Target, the DUF4286 domain-containing protein from Nocardia: MQMMVFSTPREGMDDEYNTWYNEVHIPELLQIDGLKSCSRYRAAEMEGQGATHRYLAVYEIDGDPEAVFKQMRENSVSGRSTLSPALDPRATQVTFWEPIQ

Starting minibinder: SLEDELIYHGHVFIGLVRLLKREAKRAGGAEREELRRRIRKMIREFKEFVPAFKARFRREARRNGHHHHQ

Predicted structure:
């Protein structure tokens, strides 16, 4: 199963967002059992036409997704992980995708 | 911030609930009931998470000068 996270960081904060995502967020997430990988993509420079967000993160989940997200919440409560100030949750969309075959 | 992190976790929670609800509509019998049980469990767990997360930030806010008014 894939979780696709479409996002646009707060204005002017792309560099901070991408640095945090790649250097802090992904390494923390990959410690969680059942979270196999995360790949990141930037929308093609077509002046946003057709694309609603600037970035996409694709998570491969091969374990129990409820357990994965429970561990993410626990890490946040304990303070082991913290989201970047550059992340704008109001410009974030989370969708889940199943393989066709 | 507290609000940002809560909203972000809410997006993941809602997305996963929507996924399981769609699967339950396509399923029948025992599979549908298992999916419904999983949804109820997730809702209960998220309800428990929200106040625990807020309580952490409320303590930190009070200690860091929440009471300093001029």
């Amino acid at each position: 199963m894939q979780m696709m996270v479409f996002s646009t960081p707060r204005e002017g904060m792309d560099d901070e967002y991408n640095t945090w995502y790649n250097e802090v967020h992904i390494p923390e997430l990959l410690q969680i059992d059942g979270l196999k990988s995360c790949s990141r993509y930037r929308a093609a420079e077509m002046e946003g036409q057709g694309a609603t967000h600037r970035y996409l993160a694709v998570y491969e989940i091969d374990g129990d997704p409820e357990a994965v997200f429970k561990q993410m919440r626990e890490n946040s409560v304990s303070g082991r992980s913290t989201l970047s100030p550059a992340l704008d949750p109001r410009a974030t969309q989370v969708t889940f995708w199943e393989p066709i075959q | 911030s507290l609000e940002d992190e809560l909203i972000y976790h809410g997006h993941v929670f809602i997305g996963l609930v929507r996924l399981l609800k769609r699967e339950a509509k396509r399923a029948g019998g025992a599979e549908r009931e298992e999916l419904r049980r999983r949804i109820r469990k997730m809702i209960r767990e998220f309800k428990e998470f929200v106040p625990a997360f807020k309580a952490r930030f409320r303590r930190e806010a009070r200690r860091n000068g929440h009471h300093h008014h001029q």

All structures and binding changes here are computed predictions, not measurements.

## Variant 1

Binder Y8 rests against target L83, L87 and T92, and binder H11 against target P89 and V94. Does Y8F with H11R weaken or strengthen the association?

Prediction: Does neither. F8 trades target L87 for M72, while R11 keeps a hydrogen bond to target P89's backbone but leaves V94. The exchanges may balance, and the starting design stays.

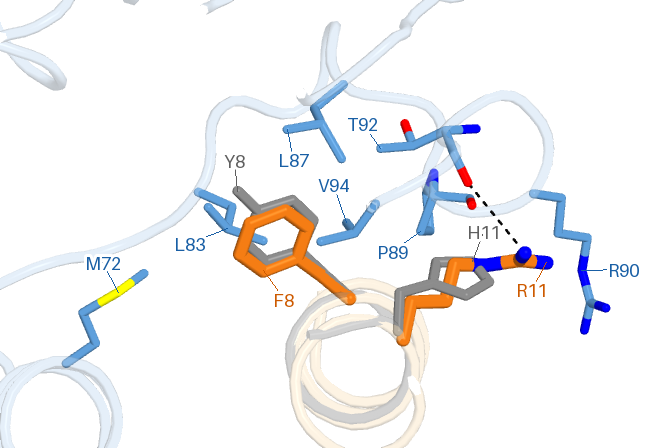
Y8F and H11R (old side chains gray, new orange), with target residues including M72, L83 and P89 in blue. Each close-up shows one of several predicted models, with close polar atoms joined by dashes; the text counts only contacts that most of the models share.

## Variant 2

Binder L16 touches target P65, E66, F69 and F96; binder R56 hydrogen-bonds to target S76's backbone. Does the L16V, R56E variant hold on more tightly?

Prediction: Seemingly not; its grip loosens. The shorter V16 misses both aromatic rings, and E56 loses the hydrogen bond. Either loss could be responsible.

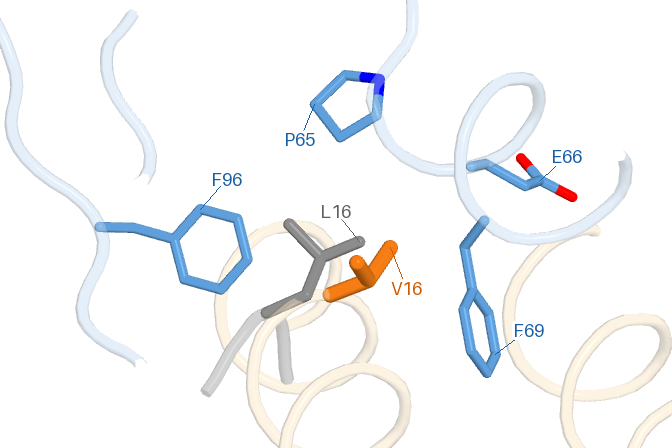
L16V beside target P65, E66, F69 and F96.

## Variant 3

Binder G15 grazes target F96, and binder R26 forms a salt bridge with target E98. How would G15L and R26K change the interaction?

Prediction: They likely wouldn't change it. L15 reaches target V94 and F96, and binder R22 takes over the bridge. Contacts lost elsewhere along the first helix may offset the added packing.

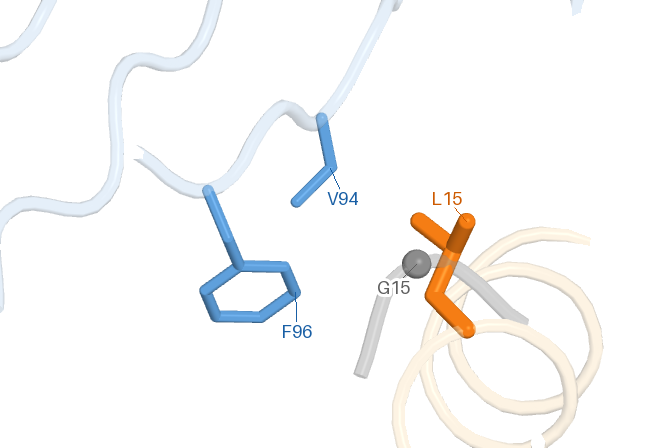
G15L beside target V94 and F96.

## Variant 4

On the binder's second helix, F53 and R56 both meet target S76 and V77. Up, down, or flat: binding after F53L and R56Y?

Prediction: Up, by a lot. L53 keeps the same partners, while Y56 lies along target V77, S78 and G79. A broad ring may suit this helix end, though neither mutation is tested alone. Both carry forward in the best design so far.

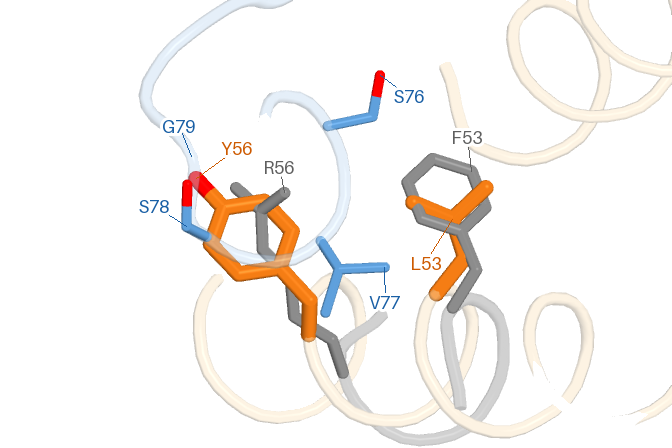
R56Y and F53L beside target S76 through G79.

## Variant 5

Binder L19 touches target M1, while binder F46 and F49 together cover target F69, R73 and V77. Do L19M, F46W and F49L weaken or strengthen the association?

Prediction: They weaken it greatly. M19 retains its partner, but W46 has no lasting contact and L49 loses target V77. Phenylalanine's size and shape may fit both sites better.

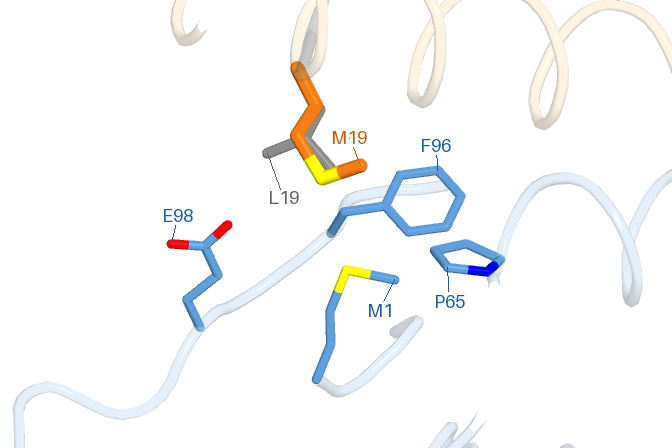
L19M beside target M1, P65, F96 and E98.

## Variant 6

Binder Y8 sits against target L83, L87 and T92, binder H11 bonds to the target backbone at P89 and T92, and binder L19 touches target M1. Do Y8F, H11R and L19F give a tighter hold?

Prediction: Seemingly yes, and all three carry forward. F8 keeps its partners, R11 keeps the T92 bond and meets target R90, and F19 spans target M1, F96 and E98. The first two mutations make no difference in variant 1, which points to the larger ring at 19, although the backgrounds differ.

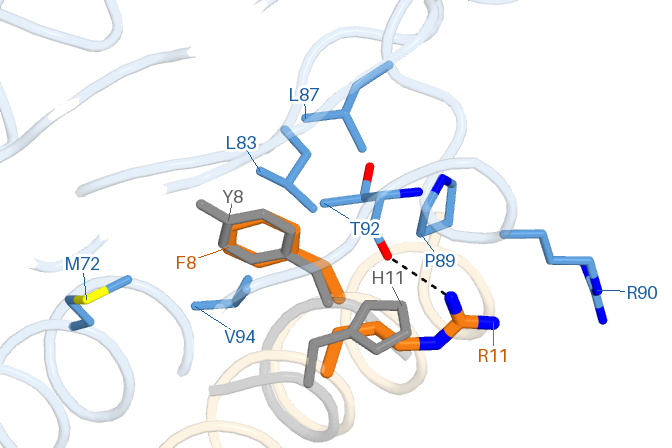
Y8F and H11R beside target L83, L87, R90 and T92.

## Variant 7

Binder H9 touches target F69 and R73 and hydrogen-bonds to S76. Binder E23 sits near the like-charged target E98, and binder K25 has no regular partner. How would H9F, E23R and K25A change the interaction?

Prediction: They likely wouldn't change it. F9 adds target M72 and R23 pairs with target E98, perhaps only making up for the lost hydrogen bond.

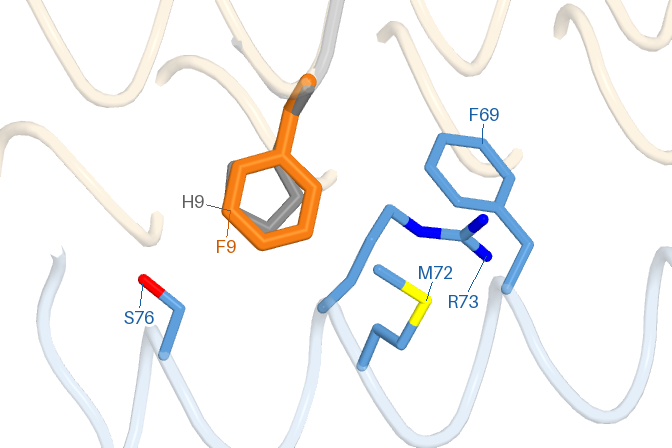
H9F beside target F69, M72, R73 and S76.

## Variant 8

Binder R38 bridges to target D64 and E66, while binder F49 and Y56 cover target R73 and V77 through G79. Up, down, or flat: binding after R38H, F49E and Y56L?

Prediction: Down, sharply. H38 makes only a hydrogen bond to target E66, E49 pairs with target R73 but leaves V77, and L56 reaches only V77. One new charge pair probably cannot replace two bridges and two rings.

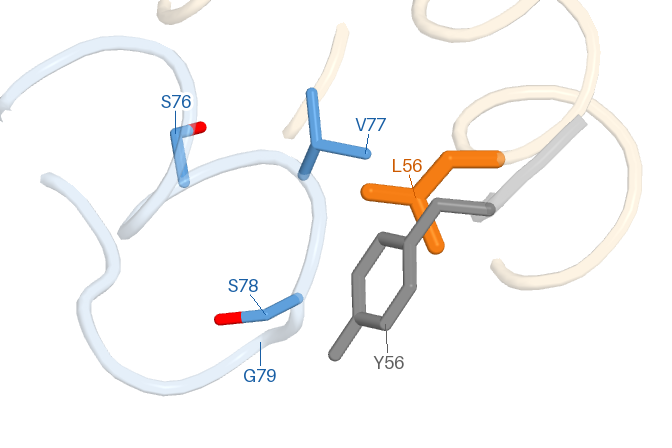
Y56L beside target S76 through G79.

## Variant 9

Binder F19 lies on target M1, F96 and E98; binder R38 pairs with target D64 and E66. Do F19H and R38I weaken or strengthen the association?

Prediction: They weaken it severely. H19 hydrogen-bonds to target E98 but leaves M1, and uncharged I38 forms neither salt bridge. Lost nonpolar contact and lost charge pairing may both matter.

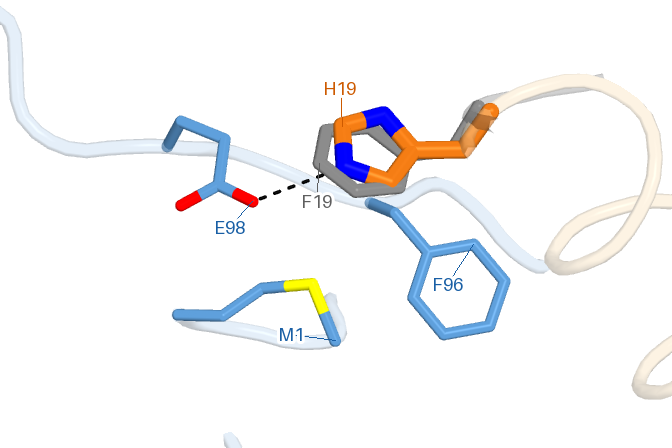
F19H beside target M1, F96 and E98.

## Variant 10

Binder F49 touches target R73 and V77, and binder Y56 covers target V77 through G79. Does the F49D, Y56H variant hold on more tightly?

Prediction: Seemingly not; its grip loosens greatly. D49 bridges to target R73, and H56 hydrogen-bonds to the target backbone at S76 and V77. Polar groups are costly to pull from water, so these bonds may be poor substitutes for broad packing.

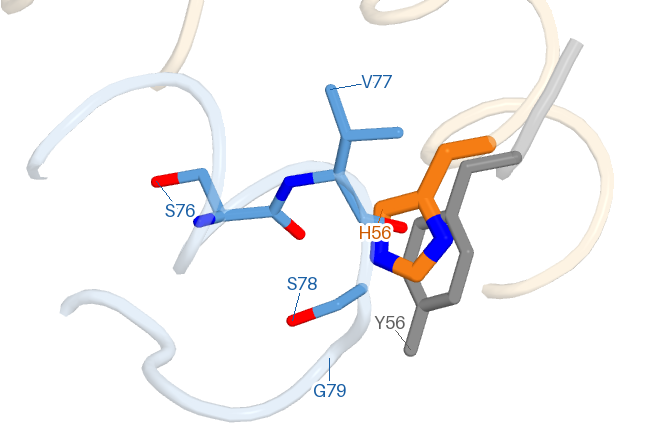
Y56H beside target S76 through G79.

## Variant 11

Binder R11 meets target R90 and T92, binder G15 grazes target V94 and F96, and binder L16 touches target P65, E66, F69 and F96. How would R11V, G15K and L16M change the interaction?

Prediction: They would weaken it. V11 disengages, K15 adds little, and M16 loses target E66 and F69. Leucine's branched shape may fit better, or lysine may be unwelcome beside nonpolar residues.

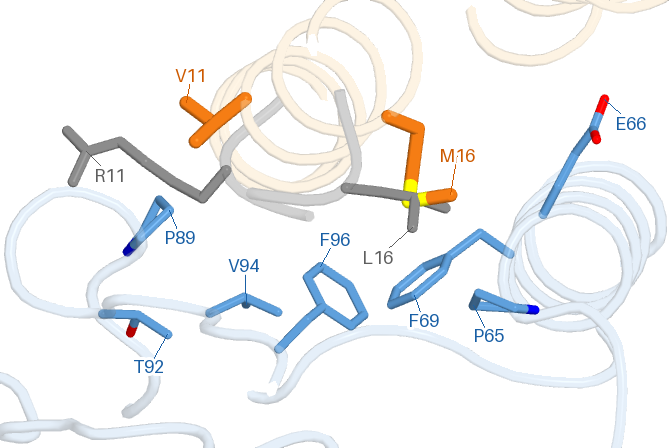
L16M and R11V beside target P65, F69, T92 and F96.

## Variant 12

Binder E23 lies near target E98, while binder K25 and H66 make no lasting target contact. Up, down, or flat: binding after E23R, K25A and H66L?

Prediction: Flat. R23 turns a like-charge pairing into a salt bridge, and the other two remain unengaged. Water may screen these charges enough to blunt any benefit.

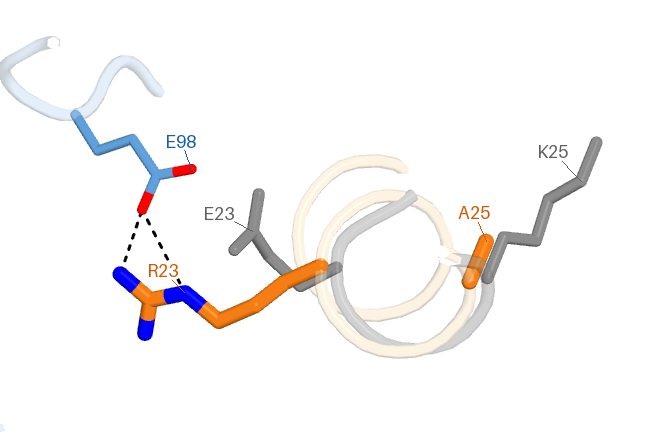
E23R and K25A with target E98.

## Variant 13

Binder V12 nestles against target F69 and V94, and binder E23 neighbors target E98. Do V12I and E23R weaken or strengthen the association?

Prediction: They do neither. I12 adds target M72 and F96, and R23 forms its bridge. Valine may already fill this site adequately.

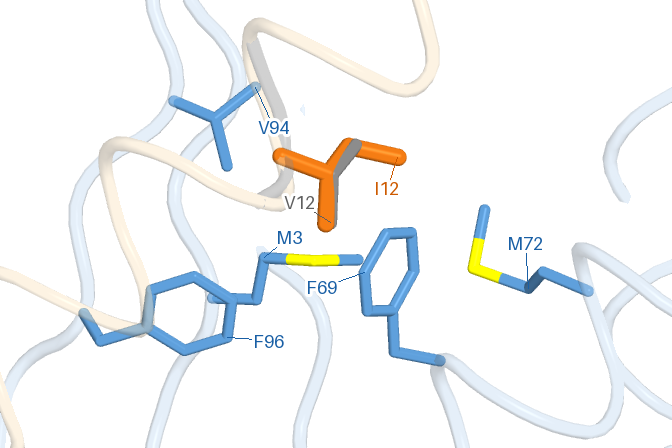
V12I among target M3, F69, M72, V94 and F96.

## Variant 14

Binder V12 touches target F69 and V94, whereas binder E33 has no regular partner. Does the V12I, E33R variant hold on more tightly?

Prediction: Seemingly not; its grip stays similar. I12 picks up target M72 and R33 stays unengaged, again suggesting that the extra carbon at 12 offers little.

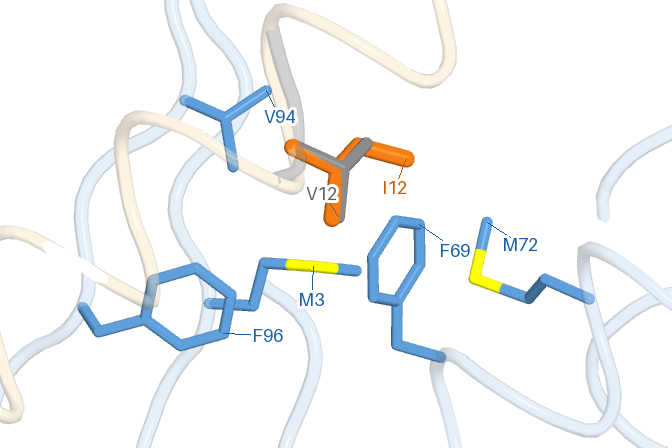
V12I with target F69, M72 and V94.

## Variant 15

Binder R11 leans on target R90 and bonds to T92's backbone, while binder V12 meets target F69 and V94. How would R11S and V12I change the interaction?

Prediction: They likely wouldn't change it. S11 only brushes the target, and I12 adds target M72 and F96. Arginine's contacts appear dispensable, at least with isoleucine next door.

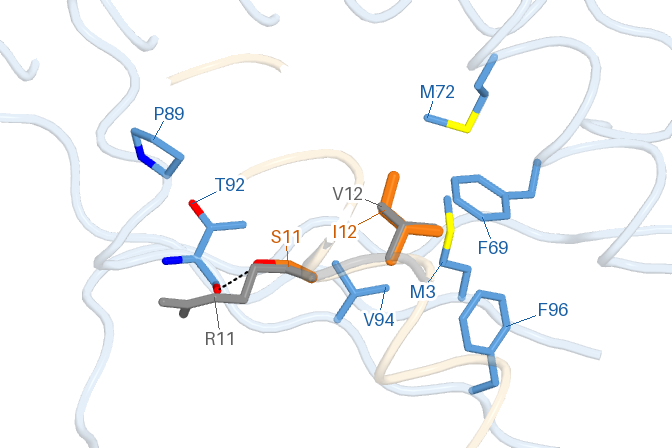
V12I and R11S beside target F69, M72, T92 and V94.

## Variant 16

Binder V12 rests on target F69 and V94, binder E23 is near target E98, and binder N64 lacks a steady partner. Up, down, or flat: binding after V12I, E23R and N64H?

Prediction: Flat. I12 adds target M72 and F96, binder R23 and R26 both pair with target E98, and H64 stays free. Even a second bridge there seems to matter little.

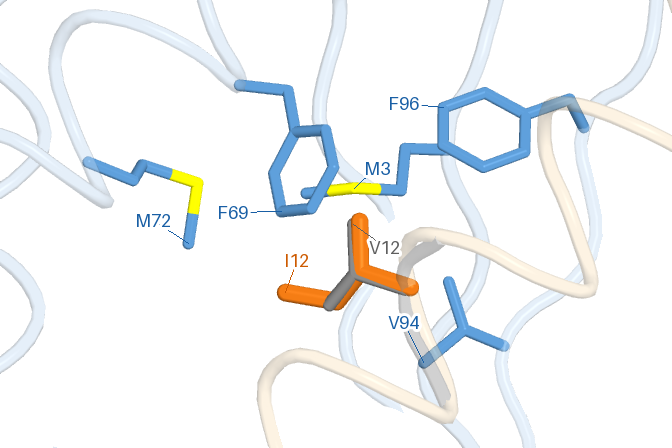
V12I beside target F69, M72, V94 and F96.

## Variant 17

Binder D4 forms a salt bridge with target R10 and touches P89; binder E45 pairs with target R73. Do D4I and E45F weaken or strengthen the association?

Prediction: They weaken it greatly. I4 meets target L83, P85, L87 and P89, but F45 hardly reaches target R73. The new packing probably fails to repay two lost salt bridges, though their separate costs are unknown.

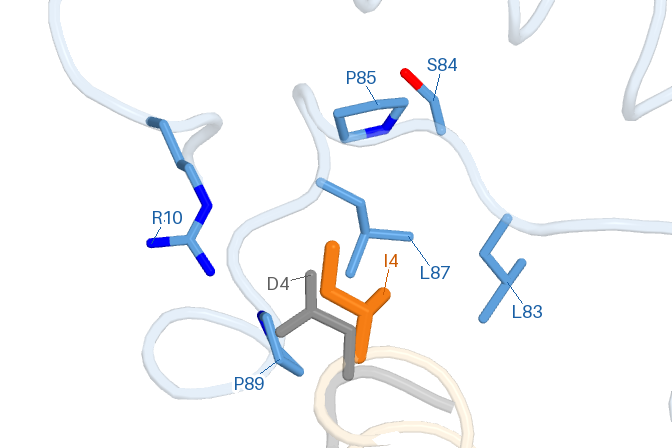
D4I beside target R10, L83, P85, L87 and P89.

## Variant 18

Binder R38 bridges to target D64 and E66, and binder A52 sits against target V77. Does the R38H, A52W variant hold on more tightly?

Prediction: Seemingly not; its grip loosens drastically. H38 touches target E66 without either bridge, and W52 only skims target V77. Histidine is shorter than arginine and mostly neutral, so it likely suits the acidic patch poorly; tryptophan may also be too bulky.

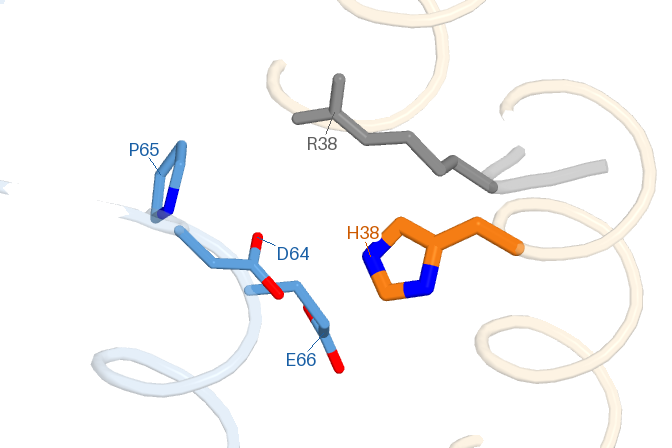
R38H beside target D64, P65 and E66.

## Variant 19

Binder R11 meets target R90 and T92, while binder V12 and F13 share target F69. How would R11A, V12I and F13L change the interaction?

Prediction: They likely wouldn't change it. A11 scarcely reaches the target, I12 adds target M72, and L13 keeps target F69. Preserving the nonpolar contacts may be enough.

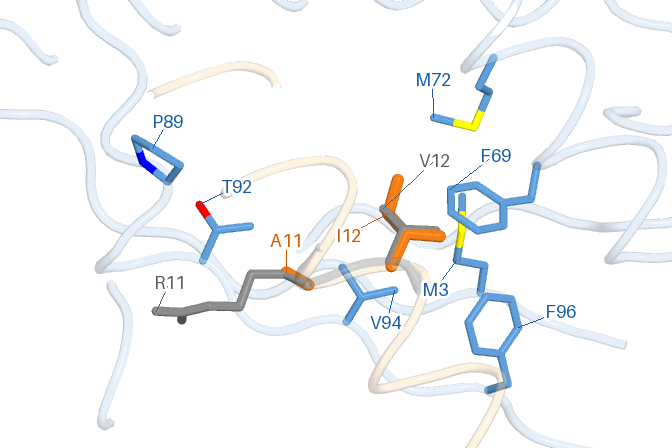
V12I and R11A beside target F69, M72, T92 and V94.

## What the target wants

The best design overall is variant 6, carrying Y8F, H11R, L19F, F53L and R56Y. It has a confidently modelled interface and is predicted to bind far better than the start.

Final sequence: SLEDELIFHGRVFIGLVRFLKREAKRAGGAEREELRRRIRKMIREFKEFVPALKAYFRREARRNGHHHHQ

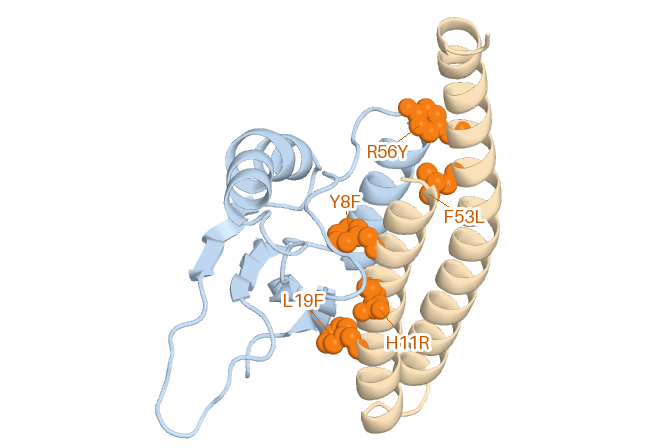
The final complex, with the target pale blue, the binder pale orange and side chains that differ from the start as orange spheres.

Because the mutations come in groups, individual roles are inferred. On the binder's first helix, the predictions favor a nonpolar face: an aromatic ring at 8 against target L83 and L87, valine or isoleucine at 12 and leucine at 16 around target F69, and phenylalanine at 19 over target M1 and F96. On the second helix, they favor binder F46 and F49 over target R73, with binder A52, L53 and Y56 gathered around target V77.

They also favor complementary charges: binder R38 facing target D64 and E66, and binder D4 and E45 facing target R10 and R73, respectively. Binder position 11 tolerates several side chains, and extra bridges to target E98 bring no clear predicted gain.

The predictions argue against removing the arginine at binder position 38, replacing the rings at 49 and 56 with smaller or more polar groups, introducing tryptophan at 46 or 52, and exchanging both acids at 4 and 45 for nonpolar residues.